The target is a bacterial response regulator.

Target sequence: MHLTIEKENLVVKRGDEVINLTKREYELLLTLMENINVVLARDVLLNKVWGYESEVETNVVDVYIRYLRNKIDRPGEKSYIQTVRGTGYVIRS

Starting nanobody, numbered sequentially along its chain: QVQLQESGGGLVQAGGSLRLSCAASGNVSSIRLVGWYRQAPGKERELVASILNGLIISYADSVKGRFTISRDNAKNTVYLQMNSLKPEDTAVYYCAAGVRNISSSRTSRPSTYDYWGQGTQVTVSS

A model of the two together, with the target as the first chain:
Amino acid sequence: MHLTIEKENLVVKRGDEVINLTKREYELLLTLMENINVVLARDVLLNKVWGYESEVETNVVDVYIRYLRNKIDRPGEKSYIQTVRGTGYVIRS
Amino acid sequence: QVQLQESGGGLVQAGGSLRLSCAASGNVSSIRLVGWYRQAPGKERELVASILNGLIISYADSVKGRFTISRDNAKNTVYLQMNSLKPEDTAVYYCAAGVRNISSSRTSRPSTYDYWGQGTQVTVSS
Repeated sequence: MHLTIEKENLVVKRGDEVINLTKREYELLLTLMENINVVLARDVLLNKVWGYESEVETNVVDVYIRYLRNKIDRPGEKSYIQTVRGTGYVIRS
Repeated sequence: QVQLQESGGGLVQAGGSLRLSCAASGNVSSIRLVGWYRQAPGKERELVASILNGLIISYADSVKGRFTISRDNAKNTVYLQMNSLKPEDTAVYYCAAGVRNISSSRTSRPSTYDYWGQGTQVTVSS
């Protein structure tokens, strides 16, 4: 079952199911989808989603990845978002 | 090099449906963006729908809720399902593909698309 975004409505779908995300969760997911198959480091994701001048705690990206996984992943199936230990996060095709 | 072949156009009465197909050949693994454009006589070409990385979908306001873009990876084919057709949907419909990495904010620009099909006529009669 494919995960998709309809950009103009800020709608995230898994098959026919609409998944409600906060603005920050949506922006994080969109960033990963725009960079499919590219492992993005936490500091890169922080800059792209929270801004490059952010003084935010570096672990905020990990927290939001968990929020995303809790909303978009199906039980018993591999997550749409892969962790690459020591490097960052990726959505692979 | 990518080649695109549209099919599925034709004549249909208002309220009817058509499904357009865009079959891709050649270096299909390079395709990142597929868009459907349309051009009515005397008008500029306009983006109808696009799909980026198979994941990020955008529609023109005039077709939202009526048209659906989808992709079948096994067939290297992108579809445009057109429901509740209106006479103002009458146009030549073009499939276009982009092979460069791009932001989802740039999917409506024709210059973003590197390859174009020859077009298929859709005519909606009242």

The structures and binding effects described here, however plausible, were computed rather than measured.

The first step, N53L with I56H and Y59L, was predicted to be highly detrimental to binding relative to the starting design. In the binder's CDR2, Asn53 had hydrogen-bonded to the backbone of target Met33 and Glu34 and rested against target Ile36. Binder Ile56 had nestled among target Lys7, Leu30, Met33 and Glu34, and the backbone of binder Tyr59 had bonded to target Glu8. The variant could not be placed reliably. Leucine cannot make asparagine's side-chain hydrogen bonds, and histidine is polar for that largely greasy patch, so either could have contributed.

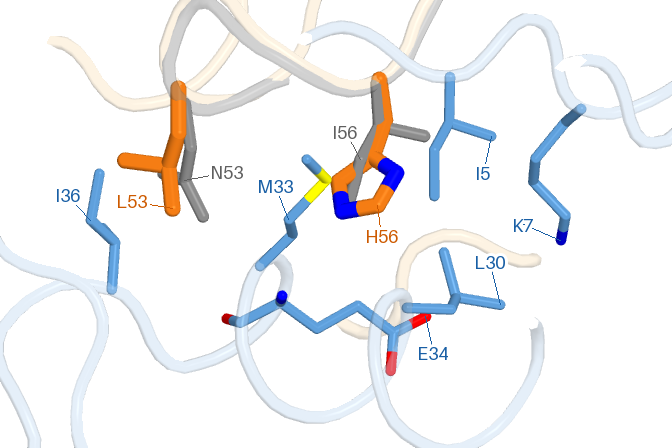
I56H and N53L laid onto the earlier pose, with old side chains in gray, new ones in orange, and target residues including Leu30, Met33, Glu34 and Ile36 in blue. Dashes in these pictures mark polar contacts in a single prediction; the description keeps to bonds found in a majority of the models.

Predicted affinity for the next variant, S58T with S104T, dropped sharply. Binder Ser58 had hydrogen-bonded to target Glu8, while Ser104, in CDR3, had lain against target Lys7 and Glu34 and bonded to both. Threonine keeps the hydroxyl, yet no convincing complex emerged, which suggests that at least one site had little room for an extra methyl group.

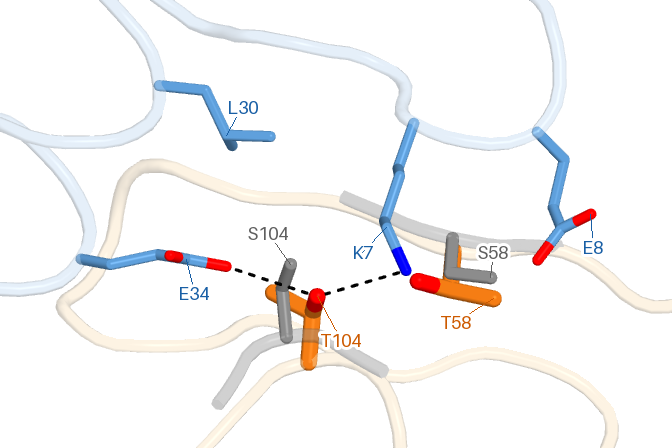
S104T and S58T beside target Lys7, Glu8, Leu30 and Glu34.

Carrying S58Y and Y59R, the binder was expected to attach far less firmly than the starting design. Both original residues had bonded to target Glu8, one through its side chain and one through its backbone. The new binding mode was uncertain, but tyrosine would hold its hydroxyl much farther out than serine does, probably overshooting that glutamate.

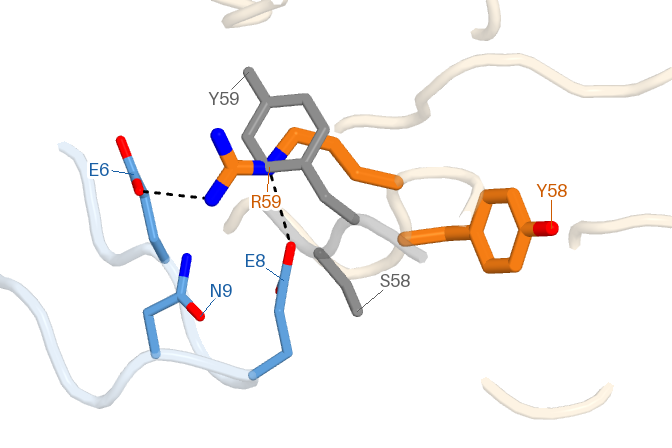
Y59R and S58Y near target Glu6, Glu8 and Asn9.

With S58R, Y59F and S105G introduced, the computed affinity fell. Binder Arg58 lay against target Glu8 and formed a salt bridge in place of the serine's hydrogen bond. Next to it, Phe59 lost the backbone bond and only grazed target Glu6 and Glu8, while binder position 105 stayed at the fringe of target Lys7. Accommodating the long arginine may have disturbed the neighbouring backbone, and the starting design remained the current lead.

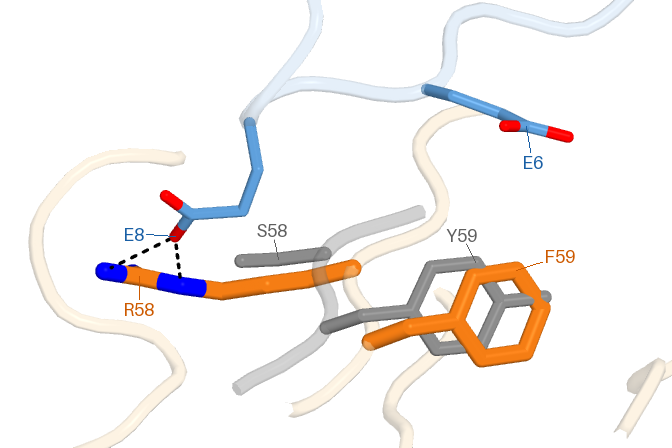
S58R and Y59F with target Glu6 and Glu8.

Modelled binding strength for the variant with L55V, S103P and T112V seemed higher than for the starting design, and it became the current lead. Binder Val55 did what leucine had done, pairing its backbone with that of target Ile5 and leaning on target Met33. Binder Pro103, like the serine, only brushed target Glu34, and neither residue at binder position 112 made a lasting contact. Binder Ile57 even lost its packing against target Glu6. The contacts do not explain the gain, and no single edit can be credited.

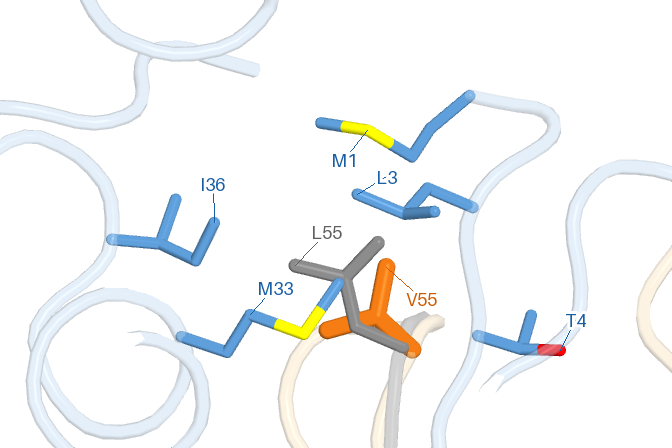
L55V among target Met1, Leu3, Thr4, Met33 and Ile36.

The pair I57W and S58N was predicted to be very damaging relative to the current lead. Binder Trp57 kept the backbone bonds to target Ile5 and Lys7 and added packing against target Thr4, but binder Asn58 scarcely reached target Glu8. Elsewhere, target Lys7 lost its packing with binder Ile56 and a hydrogen bond with binder Ser104, although the framework's Lys64 gained one to target Asn9. The loosening around target Lys7 and Glu8 probably outweighed the additions.

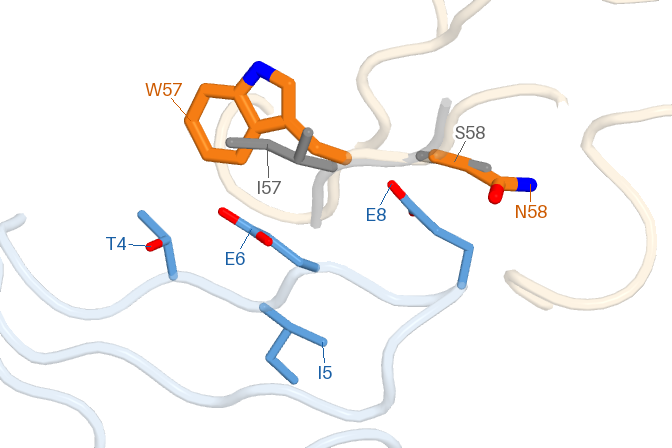
I57W and S58N along target Thr4, Ile5, Glu6 and Glu8.

For the I57E and S58D variant, predicted affinity went down steeply. Binder Ile57 had paired with the target's backbone and Ser58 had bonded to target Glu8, but their replacements gave no dependable pose. Two new carboxylates close to target Glu6 and Glu8 make charge repulsion a reasonable explanation.

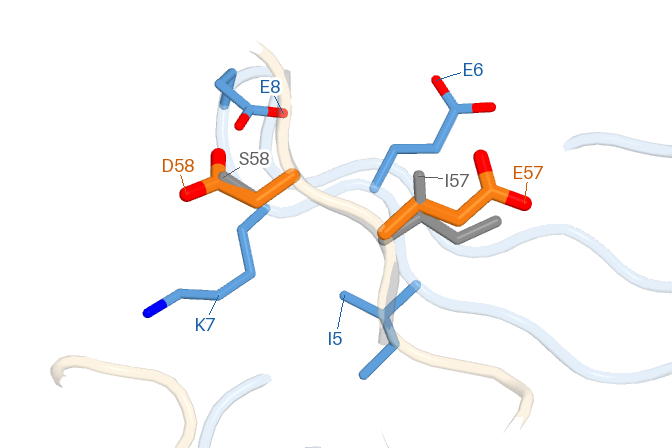
I57E and S58D laid onto the earlier pose, beside target Ile5, Glu6, Lys7 and Glu8.

Carrying R32Q, V55I and I57L, the binder was predicted to hold the target much less firmly. The pose shifted, with CDR2 apparently slipping by one residue. Binder Gly54 and Ile56 took over the backbone pairing with target Ile5, and binder Ile55 moved into the patch of target Lys7, Leu30, Met33 and Glu34 that Ile56 had filled. Binder Leu57 lost its backbone bonds, and Asn53 its bond to target Glu34. Position 32, in CDR1, made no stable contact before or after. Even conservative swaps may upset the register of this strand.

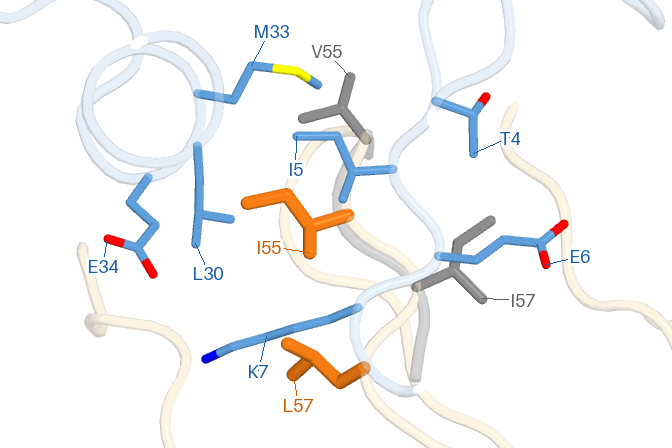
V55I and I57L with target Ile5, Lys7, Leu30, Met33 and Glu34.

With P103S and S104V introduced, modelled affinity declined. The return to serine at binder position 103 left its marginal contact with target Glu34 unchanged. Binder Val104 kept the backbone bond to that glutamate and sat against target Lys7 and Leu30, but the serine's side-chain hydrogen bonds were gone, and binder Ile56 lost its packing on target Lys7. The missing hydroxyl is a plausible cause, though removing the proline may also have mattered.

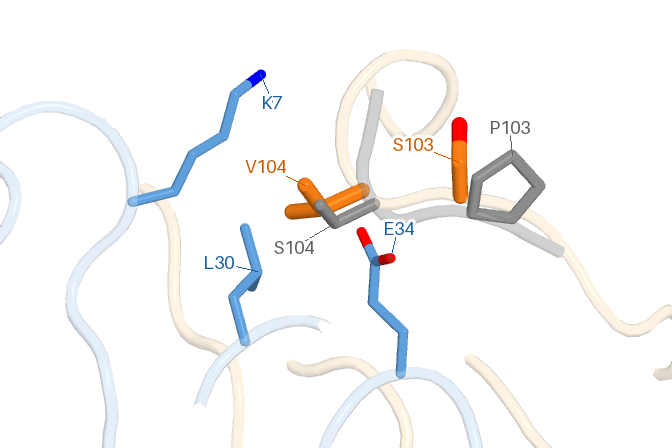
S104V and P103S near target Lys7, Leu30 and Glu34.

Computed binding strength with I57M, S58H and Y59N appeared far lower than for the current lead. This step replaced three consecutive binder residues that had hydrogen-bonded to target Ile5, Lys7 and Glu8, and it left no trustworthy structure to inspect. A bulky ring in place of binder Ser58 is one suspect.

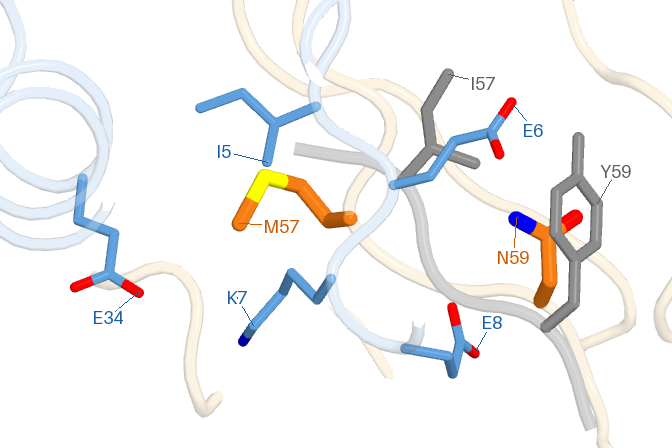
I57M and Y59N beside target Ile5, Glu6, Lys7 and Glu8.

Together, V55I and S104Y were predicted to be severely detrimental to binding. Binder Val55 had paired with target Ile5 and touched target Met33, and binder Ser104 had bonded to target Lys7 and Glu34. The variant found no well-defined position on the target. Tyrosine was probably too large for the serine's niche, although Ile55 had also been present when the strand slipped and may share the blame.

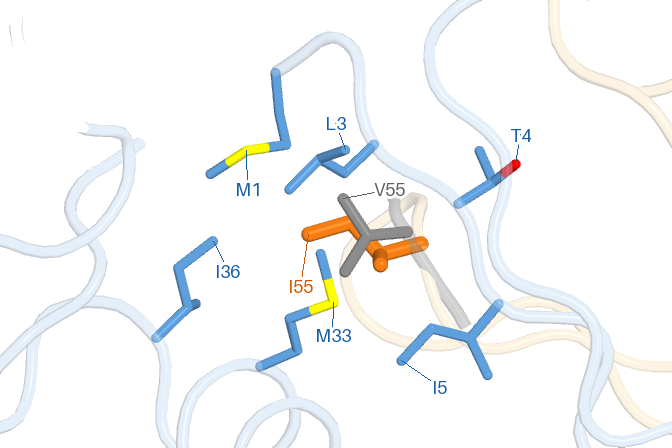
V55I among target Met1, Leu3, Thr4, Ile5, Met33 and Ile36.

Predicted affinity for the I57Y and Y59V variant went up, and both edits were carried forward into the current lead. Binder Tyr57 preserved the backbone pairing with target Ile5 and Lys7 and added packing against target Thr4. Binder Val59 kept the backbone bond to target Glu8, so that bond did not need an aromatic side chain. Binder Lys64 traded its packing on target Glu8 for a hydrogen bond to target Asn9. The earlier Trp57 variant had gained similar contacts yet fared badly, hinting that keeping binder Ser58 mattered.

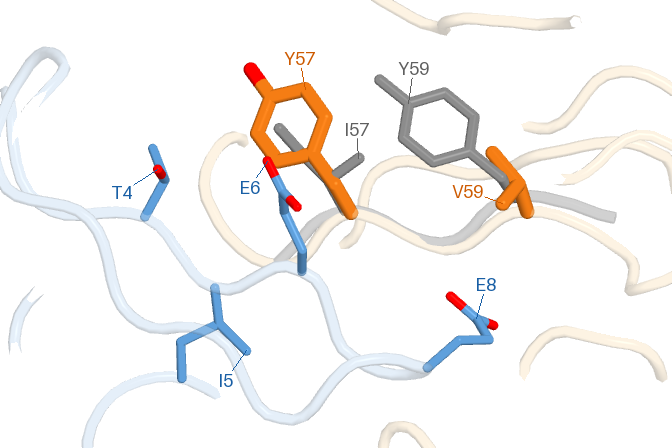
I57Y and Y59V along target Thr4, Ile5, Glu6 and Glu8.

Carrying I56K and S104R, the binder was expected to grip the target far more weakly. In the current lead, binder Ile56 lay against target Leu30, Met33 and Glu34, while binder Ser104 held target Lys7 and Glu34 through both backbone and side chain. No credible complex was obtained with the replacements. Lysine would put a charge on a mostly nonpolar patch, and arginine would probably crowd and repel target Lys7.

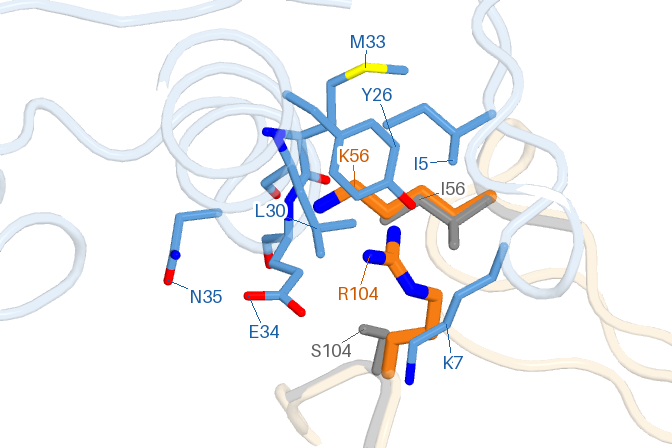
S104R and I56K laid onto the earlier pose, near target Lys7, Leu30, Met33 and Glu34.

With P103T, S105D and R106E introduced, the computed affinity rose, and this variant became the current lead. Binder Ser105 had only skimmed target Lys7, whereas Asp105 formed a salt bridge with it. Binder Thr103 stayed at the edge of target Glu34, and binder position 106 had no persistent contact as either arginine or glutamate. The salt bridge is the most obvious explanation, but the three edits came together and its share is unknown.

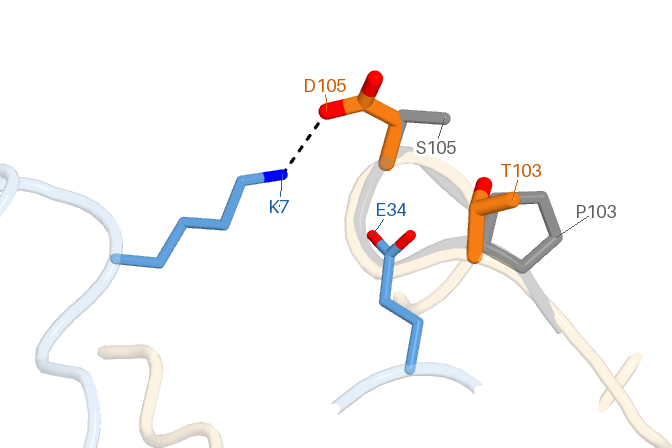
S105D and P103T beside target Lys7 and Glu34.

Modelled binding strength for the L52K and V55W variant seemed much lower than for the current lead. Binder Leu52 had made only glancing contact with target Glu34, while binder Val55 had been tucked against target Met1 and Met33, its backbone paired with target Ile5. The new pose was unreliable. Tryptophan may have been too bulky to allow that pairing, and any attraction between the new lysine and target Glu34 evidently did not compensate.

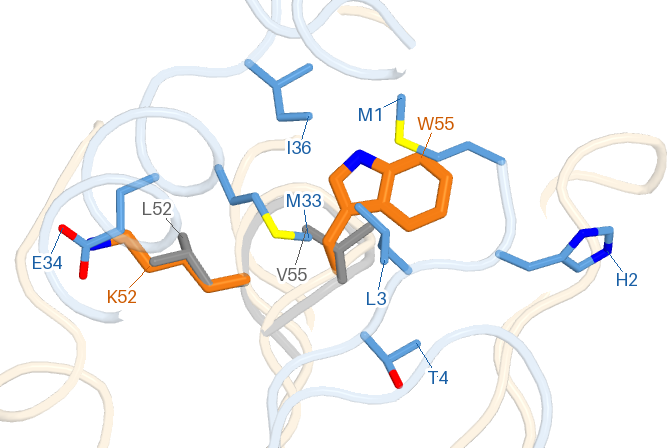
V55W and L52K near target Met1, Leu3, Met33, Glu34 and Ile36.

The combination of I56P, S104A and D105L was predicted to harm binding greatly. It removed the isoleucine that had covered target Leu30, Met33 and Glu34, the hydroxyl that had bonded to target Lys7 and Glu34, and the carboxylate that had paired with target Lys7. Proline also tends to distort a strand. With no settled pose, these possible causes could not be separated.

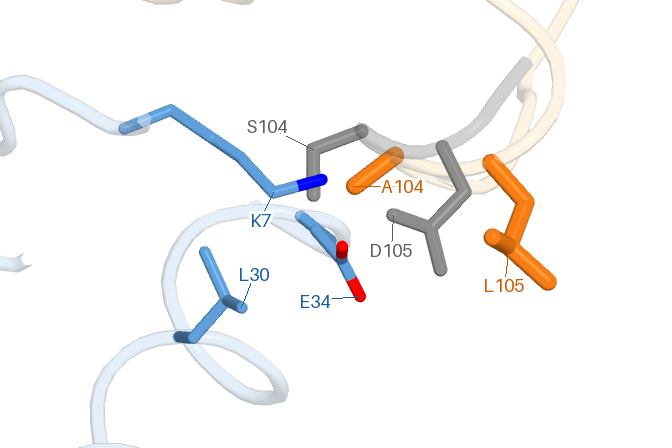
S104A and D105L laid onto the earlier pose, with target Lys7, Leu30 and Glu34.

The best design overall carried L55V, I57Y, Y59V, S103T, S105D, R106E and T112V relative to the start. It was predicted to bind far better than the starting nanobody, and its interface was modelled with confidence.

Final sequence: QVQLQESGGGLVQAGGSLRLSCAASGNVSSIRLVGWYRQAPGKERELVASILNGVIYSVADSVKGRFTISRDNAKNTVYLQMNSLKPEDTAVYYCAAGVRNITSDETSRPSVYDYWGQGTQVTVSS

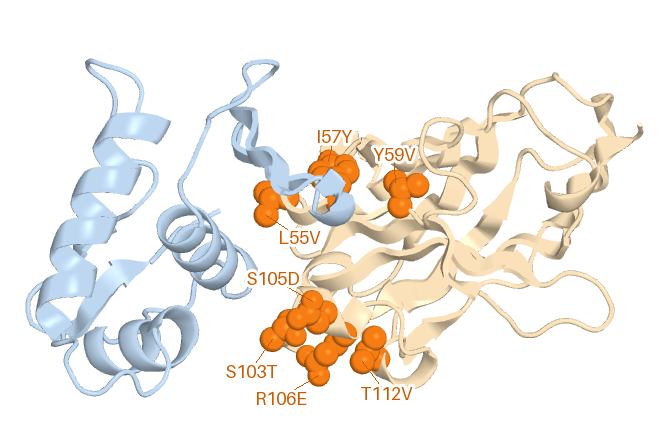
The whole final complex, with the target in pale blue, the binder in pale orange, and side chains that differ from the start as orange spheres.

The predictions favor a binder whose CDR2 runs as a strand alongside the target's, with the backbone of binder positions 55 and 57 paired to target Ile5 and Lys7, and that of position 59 bonded to target Glu8. The preferred binder side chains were a compact valine at 55 against target Met1 and Met33, a hydrophobic isoleucine at 56 on target Leu30, Met33 and Glu34, and tyrosine at 57 over target Thr4, accompanied by valine at 59. Around this core, they favor small polar binder residues: Asn53 for the backbone of target Met33 and Glu34, Ser58 for target Glu8, and Ser104 for target Lys7 and Glu34. Binder Asp105 complements the charge of target Lys7, and binder Lys64 reaches target Asn9.

They argue against extra bulk at binder position 55, polar residues or proline at 56, and acidic residues at 57 and 58, near target Glu6 and Glu8. Every variant that replaced binder Ser58 or Ser104 was predicted to bind less well, so both are worth keeping, with the caution that no edit was tested alone.